The target is the molybdopterin synthase catalytic subunit from Pseudomonadota.

Target sequence: MSVRLQQAPFDPGAETNAFLAASAGAGAAVTFTGLVRSRPDDPVSTLTLESYPELAEAQIGKAIAEAVVRFGLIKASVIHRYGQLAVGEPIVQVMTLAPHRQAAFDGASFLMDYLKTDAPFWKKEATPEGERWVEAKPEDDDARAKWNKP

Starting minibinder sequence: MVKAYWTFKGFRINMKAYPDGDKLVFFMIVATAKKEEAEKYSREALEDIERKAREVLSKMGLSGELIKPSKDVEISGNEVWYRILIIVELN

All structures and shifts in binding described here come from computation, not from experiment.

The first step applies Y18E to strand 2 of the starting design, which serves as the template, and predicted affinity falls sharply. The binder's Tyr18 lies against target Gln59, Asp118, Ala119 and Pro120 and hydrogen-bonds to the backbone of Asp118 and Ala119. With glutamate there, the binder cannot be placed reliably on the target. Losing the ring and bringing a negative charge toward Asp118 may both contribute. Tyr18 stays.

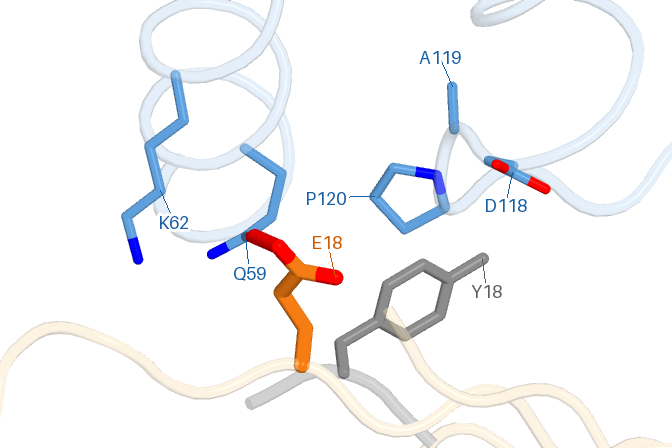
Y18E is shown with target Gln59, Lys62, Asp118, Ala119 and Pro120, with the old side chain in gray, the new one in orange and target residues in blue. In every panel, a dashed line is a polar contact in that particular model; the description keeps to bonds found in a majority of the models.

D20T, further along strand 2, is predicted to be tolerated, ranking about level with the template. The binder's Asp20 only grazes target Ala58, Gln59 and Lys62, and threonine makes similarly faint contact with Leu55 and Gln59. Both seem too short to cover much of this surface. New packing of binder Phe26 on target Tyr52 and binder Ser76 on target Glu131 brings no net benefit, and the template is unchanged.

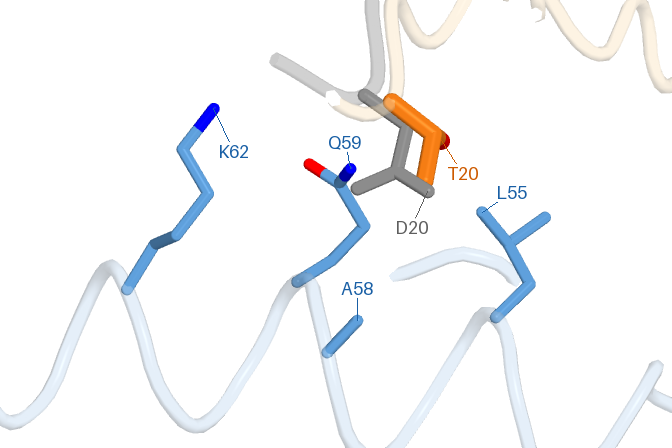
D20T is shown beside target Leu55, Ala58, Gln59 and Lys62.

In a binder loop, K68I leaves predicted affinity about where it was. Neither lysine nor isoleucine keeps a lasting contact with the target, which probably explains why exchanging a charge for a hydrophobic group matters so little. The substitution is not carried forward.

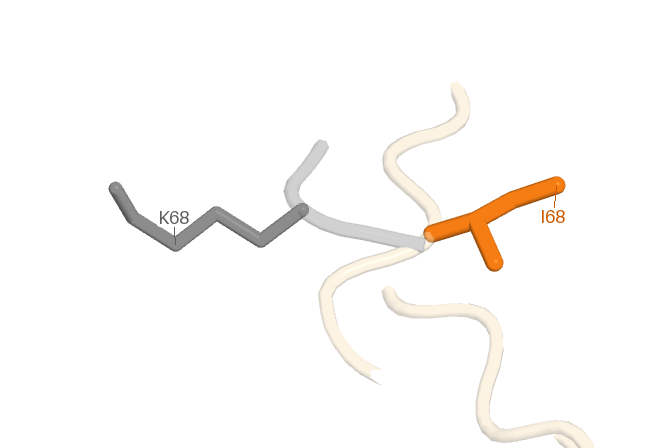
K68I is shown with no target residue near enough to draw.

E74A, on strand 5, outperforms the template in silico. The binder's Glu74 forms a salt bridge with target Lys124, but also sits near the negative charge of Glu131. Alanine gives up the bridge and rests against Glu131, while the neighboring binder Ile75 gains a main-chain hydrogen bond with that residue's backbone. Elsewhere, binder Phe26 meets target Tyr52, and binder Asp72 approaches the similarly charged target Glu50. A small, neutral side chain probably relieves repulsion at Glu131 and lets the backbones pair, which can be worth more than a salt bridge. This variant becomes the template.

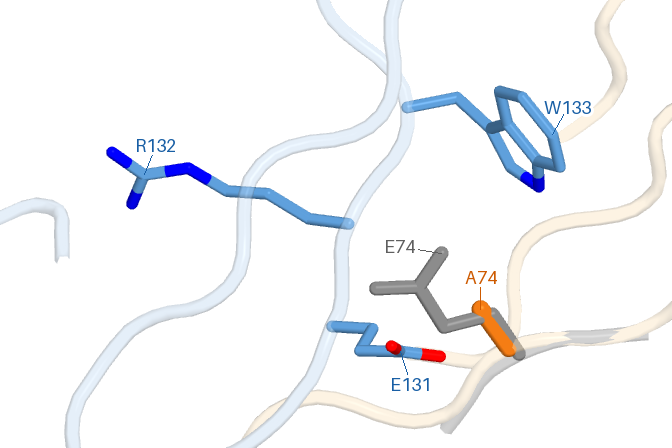
E74A is shown with target Glu131, Arg132 and Trp133, with the earlier binder overlaid on the new pose.

On the same strand, D72I ranks lower. Replacing the binder's Asp72 removes the like-charge pairing with target Glu50, but isoleucine only brushes Glu50 and Trp133. These contacts do not readily explain the loss, although a hydrophobic side chain left largely unburied may be a poor trade for a polar one. The template keeps Asp72.

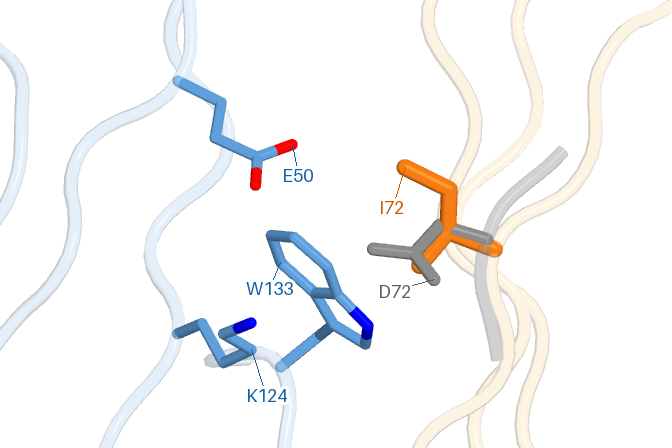
D72I appears alongside target Glu50, Lys124 and Trp133.

M28V, on strand 3, is predicted to be damaging. The binder's long, flexible Met28 reaches across target Pro120, Phe121 and Trp122, whereas the shorter, branched valine misses Phe121. Other contacts disappear too: the salt bridge from binder Lys3 to target Asp141, the hydrogen bond from binder Tyr18 to the backbone of target Ala119, and the one from the backbone of binder Ile29 to target Trp122. Filling this hydrophobic patch may help seat the surrounding interface, and methionine is retained.

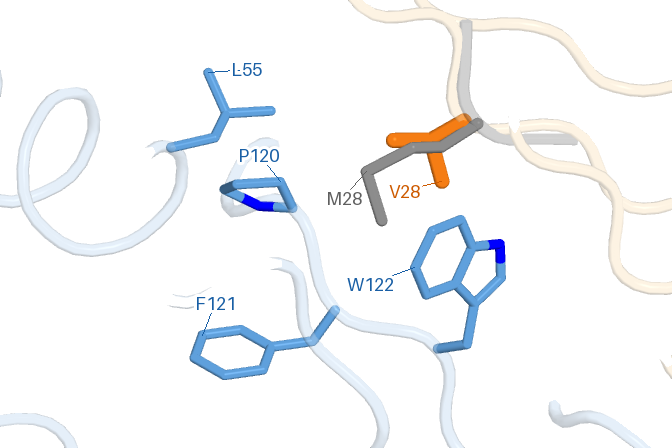
M28V is shown against target Leu55, Pro120, Phe121 and Trp122.

With M28S at the same site, predicted affinity also falls. Serine touches target Trp122 and hydrogen-bonds to it, but leaves Pro120 and Phe121 behind. Binder Ile29 again loses its backbone bond to Trp122, and a new contact between binder Tyr5 and target Ala136 does not make up the difference. Together, valine and serine suggest that this position needs both length and nonpolar surface. Met28 remains.

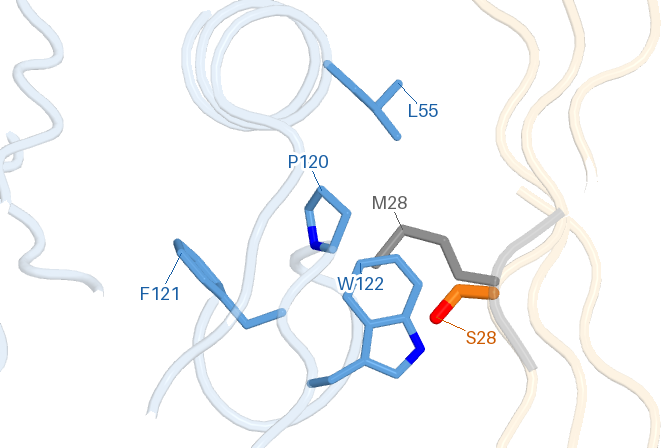
M28S is shown against target Leu55, Pro120, Phe121 and Trp122.

Back on strand 5, A74L underperforms in silico. Leucine contacts target Lys124 as well as Glu131, yet the main-chain hydrogen bonds from binder Ile75 to target Glu131 and from binder Gly77 to target Glu129 are lost. Binder Ser76 leaves target Gly130 and instead bonds to the backbone of Glu131. The larger side chain seems to prop the two backbones apart, so the template keeps alanine.

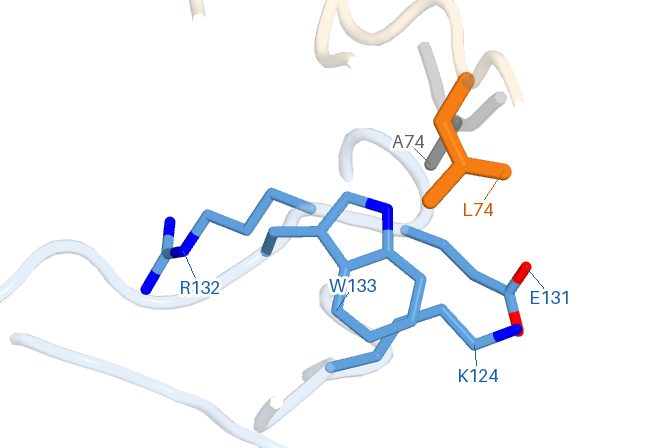
A74L appears with target Lys124, Glu131, Arg132 and Trp133.

The next step makes D20F on strand 2, and predicted affinity rises sharply. In the current template, the binder's Asp20 leans only on target Leu55. Phenylalanine spreads over Glu54, Leu55 and Ala58, on one face of a target helix. Its broad ring probably buries nonpolar surface that neither aspartate nor the earlier threonine can cover. A position that is indifferent to one substitution can thus respond strongly to another. D20F joins E74A in the template.

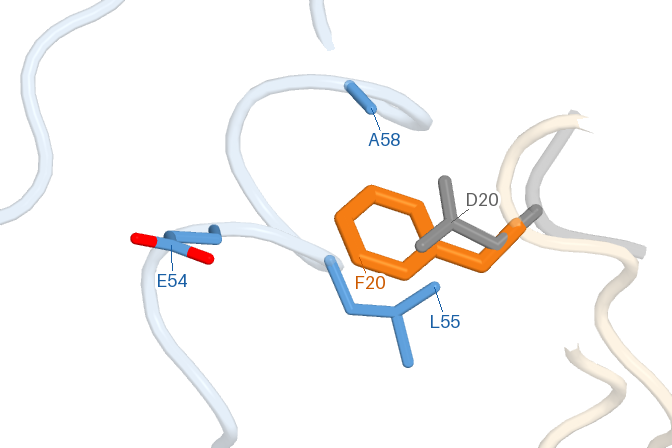
D20F is shown beside target Glu54, Leu55 and Ala58.

F20E ranks lower than this new template. Glutamate still touches target Leu55, and it adds a hydrogen bond to Gln59 and a salt bridge with Lys62, but gives up the ring's contacts with Glu54 and Ala58. Polar interactions at a protein surface compete with water, which may be why they do not repay the lost packing. The binder keeps Phe20.

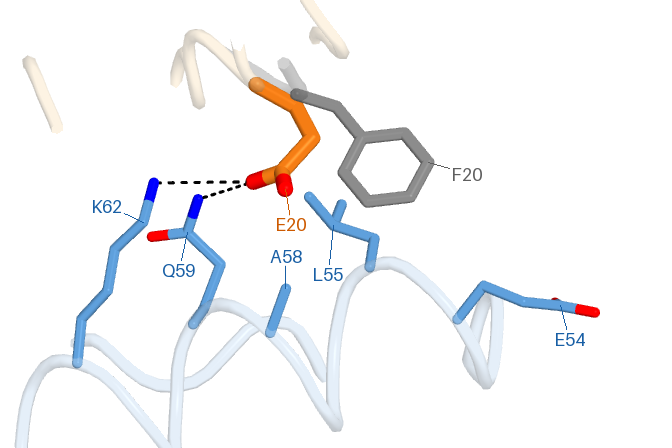
F20E is shown among target Glu54, Leu55, Ala58, Gln59 and Lys62.

Applied again, now with Phe20 present, A74L is predicted to be severely damaging. Where the binder's Ala74 meets only target Glu131, leucine also reaches Lys124, Arg132 and Trp133. Binder Tyr18 gains packing on target Ala119, and binder Asp72 is no longer close to target Glu50. However, binder Ile75 and Gly77 once more lose their main-chain bonds to target Glu131 and Glu129. Seeing this in both backgrounds strengthens the inference that backbone pairing matters more here than added side-chain contact. Ala74 stays.

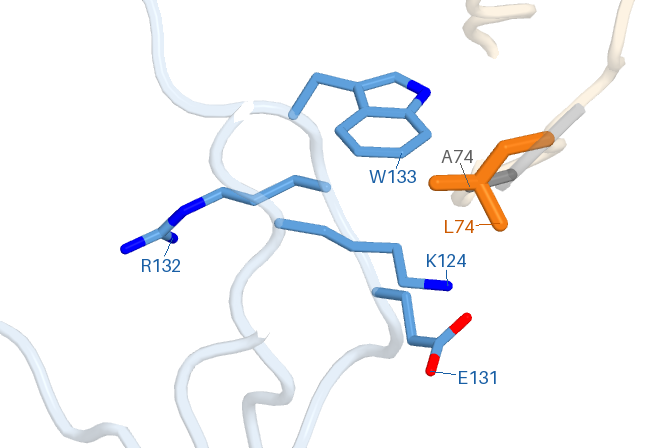
A74L is shown in this background with target Lys124, Glu131, Arg132 and Trp133.

Predicted affinity falls with Y18L on strand 2. Leucine preserves the tyrosine's contacts with target Leu55 and Gln59, but loses those with Asp118 and Pro120, and its side chain cannot hydrogen-bond to the backbone of Asp118 or Ala119. Binder Lys16 picks up a bond to the Ala119 backbone without rescuing the variant. Tyrosine, which is kept, appears to suit this site because it offers both a ring for packing and a hydroxyl at its tip.

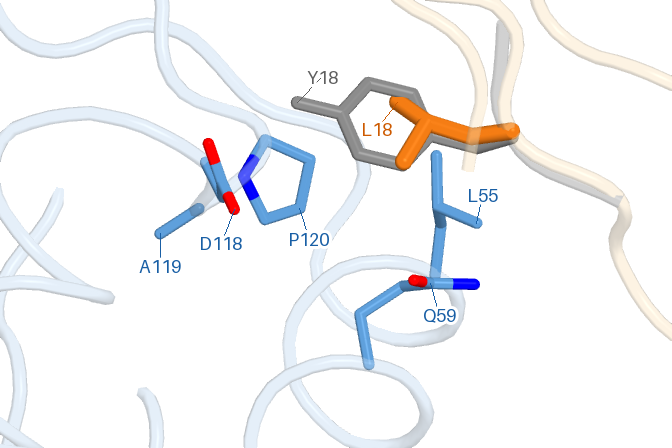
Y18L appears with target Leu55, Gln59, Asp118, Ala119 and Pro120.

On strand 6, W81H is predicted to be advantageous. The binder's Trp81 lies against target Arg132, Trp133 and Glu135, and the smaller histidine holds on to Arg132 and Trp133 alone. Meanwhile, binder Tyr5 settles onto target Ala136, Lys137 and Pro138, and binder Asp72 ceases to sit near the like charge of target Glu50. The benefit may therefore be indirect, with a compact ring preserving local packing while allowing a closer fit elsewhere. The template now carries D20F+E74A+W81H.

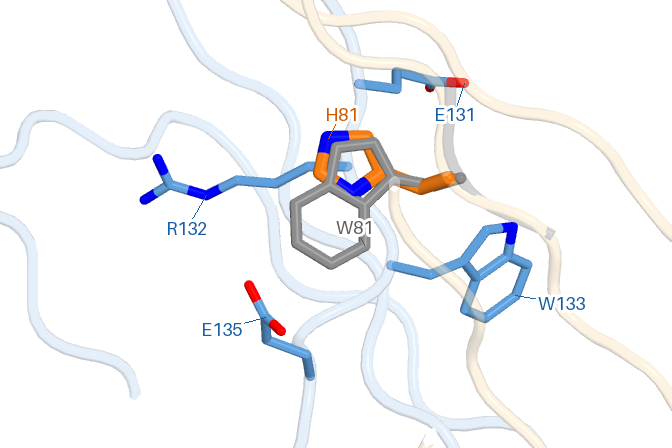
W81H is shown beside target Glu131, Arg132, Trp133 and Glu135.

L85F, also on strand 6, makes little difference to predicted affinity. Leucine and phenylalanine both rest on target Trp122, so the larger ring finds no new partner, while binder Tyr18 loses its packing against target Ala119. Either hydrophobic side chain seems adequate, and the template retains Leu85.

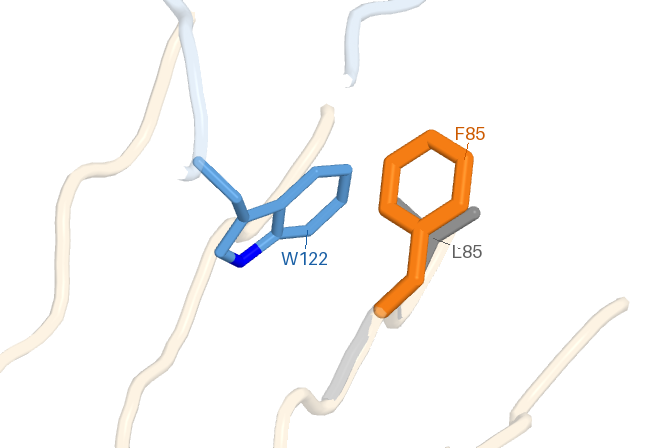
L85F is shown next to target Trp122.

The substitution H81E ranks far lower than the template. Glutamate touches target Trp133 and hydrogen-bonds to its backbone, but loses the histidine's contact with Arg132 and places a negative charge near Glu135. Binder Lys3 also loses its salt bridge with target Asp141, and binder Tyr5 comes away from target Ala136 and Lys137, although binder Ala74 gains contact with Trp133. Repulsion and the missing ring plausibly unsettle this whole stretch of the interface. His81 is kept.

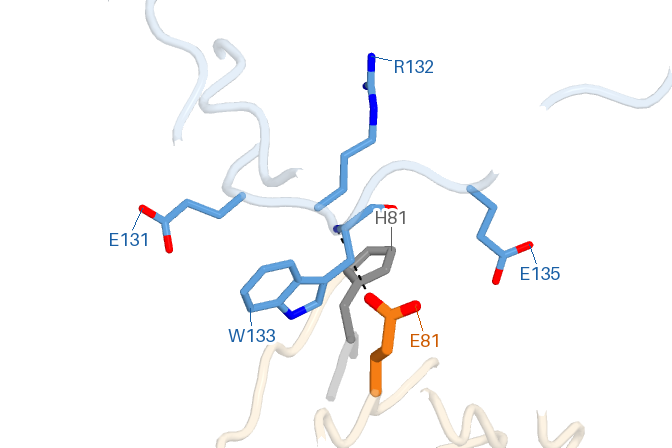
H81E is shown beside target Glu131, Arg132, Trp133 and Glu135.

D72E, on strand 5, is predicted to be tolerated, with no clear gain or loss. In this template, the binder's Asp72 touches target Trp133 and hydrogen-bonds to it. Glutamate gives up those contacts and lies near the like charge of target Glu50. Binder Thr32 now meets target Glu135, which the acidic binder Glu79 also approaches. The contacts do not make clear why this costs nothing, though the contrast with isoleucine hints that polarity matters more than exact geometry here. The template is unchanged.

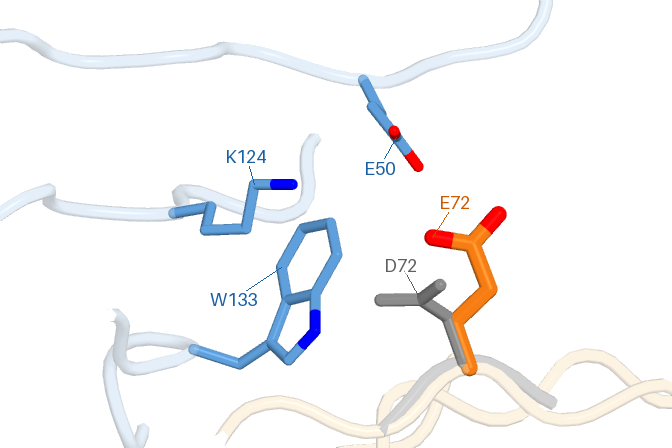
D72E appears alongside target Glu50, Lys124 and Trp133.

With I84Q on strand 6, the design ranks about the same. Isoleucine and glutamine each make only glancing contact with target Trp122, so this binder position probably contributes little to the interface. The substitution is not adopted.

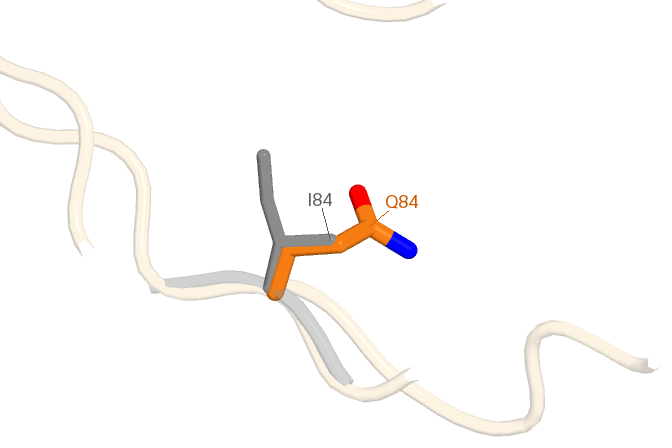
I84Q is shown without target residues, as none lies close enough to draw.

The best design overall is D20F+E74A+W81H, which ranks far higher than the start in silico and has a confidently predicted interface.

Final minibinder sequence: MVKAYWTFKGFRINMKAYPFGDKLVFFMIVATAKKEEAEKYSREALEDIERKAREVLSKMGLSGELIKPSKDVAISGNEVHYRILIIVELN

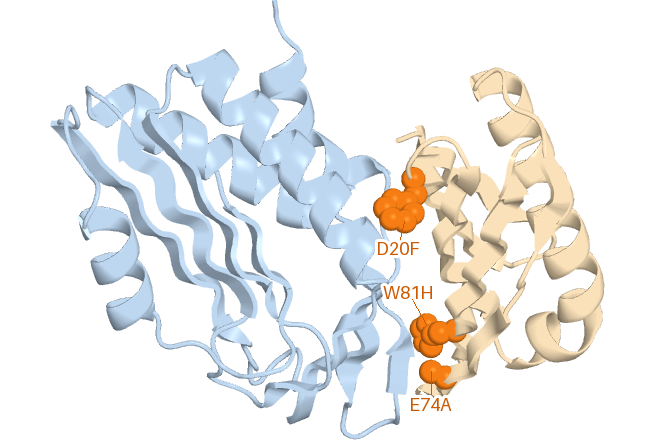
The whole final complex is shown with the target in pale blue, the binder in pale orange and the side chains changed by D20F+E74A+W81H as orange spheres.

Against this target, the predictions favor large side chains where there is nonpolar surface to cover. Binder position 18 does best with tyrosine, which packs between the target's Leu55 and Gln59 and its Asp118 to Pro120 segment while bonding to that segment's backbone. Position 20 favors phenylalanine over the target helix at Glu54, Leu55 and Ala58, and position 28 favors methionine spanning target Pro120, Phe121 and Trp122. Leucine or phenylalanine serves at position 85.

Along target Glu129 to Glu135, the predictions favor smaller side chains: alanine at binder position 74, apparently leaving Ile75 and Gly77 free to pair with the target backbone, and a compact histidine ring at position 81. The substitutions to avoid in the binder are glutamate at 18, 20, 74 or 81, leucine at 18 or 74, short side chains at 28, and isoleucine at 72. An added salt bridge or extra packing is not expected to help if it costs hydrophobic coverage or backbone hydrogen bonds.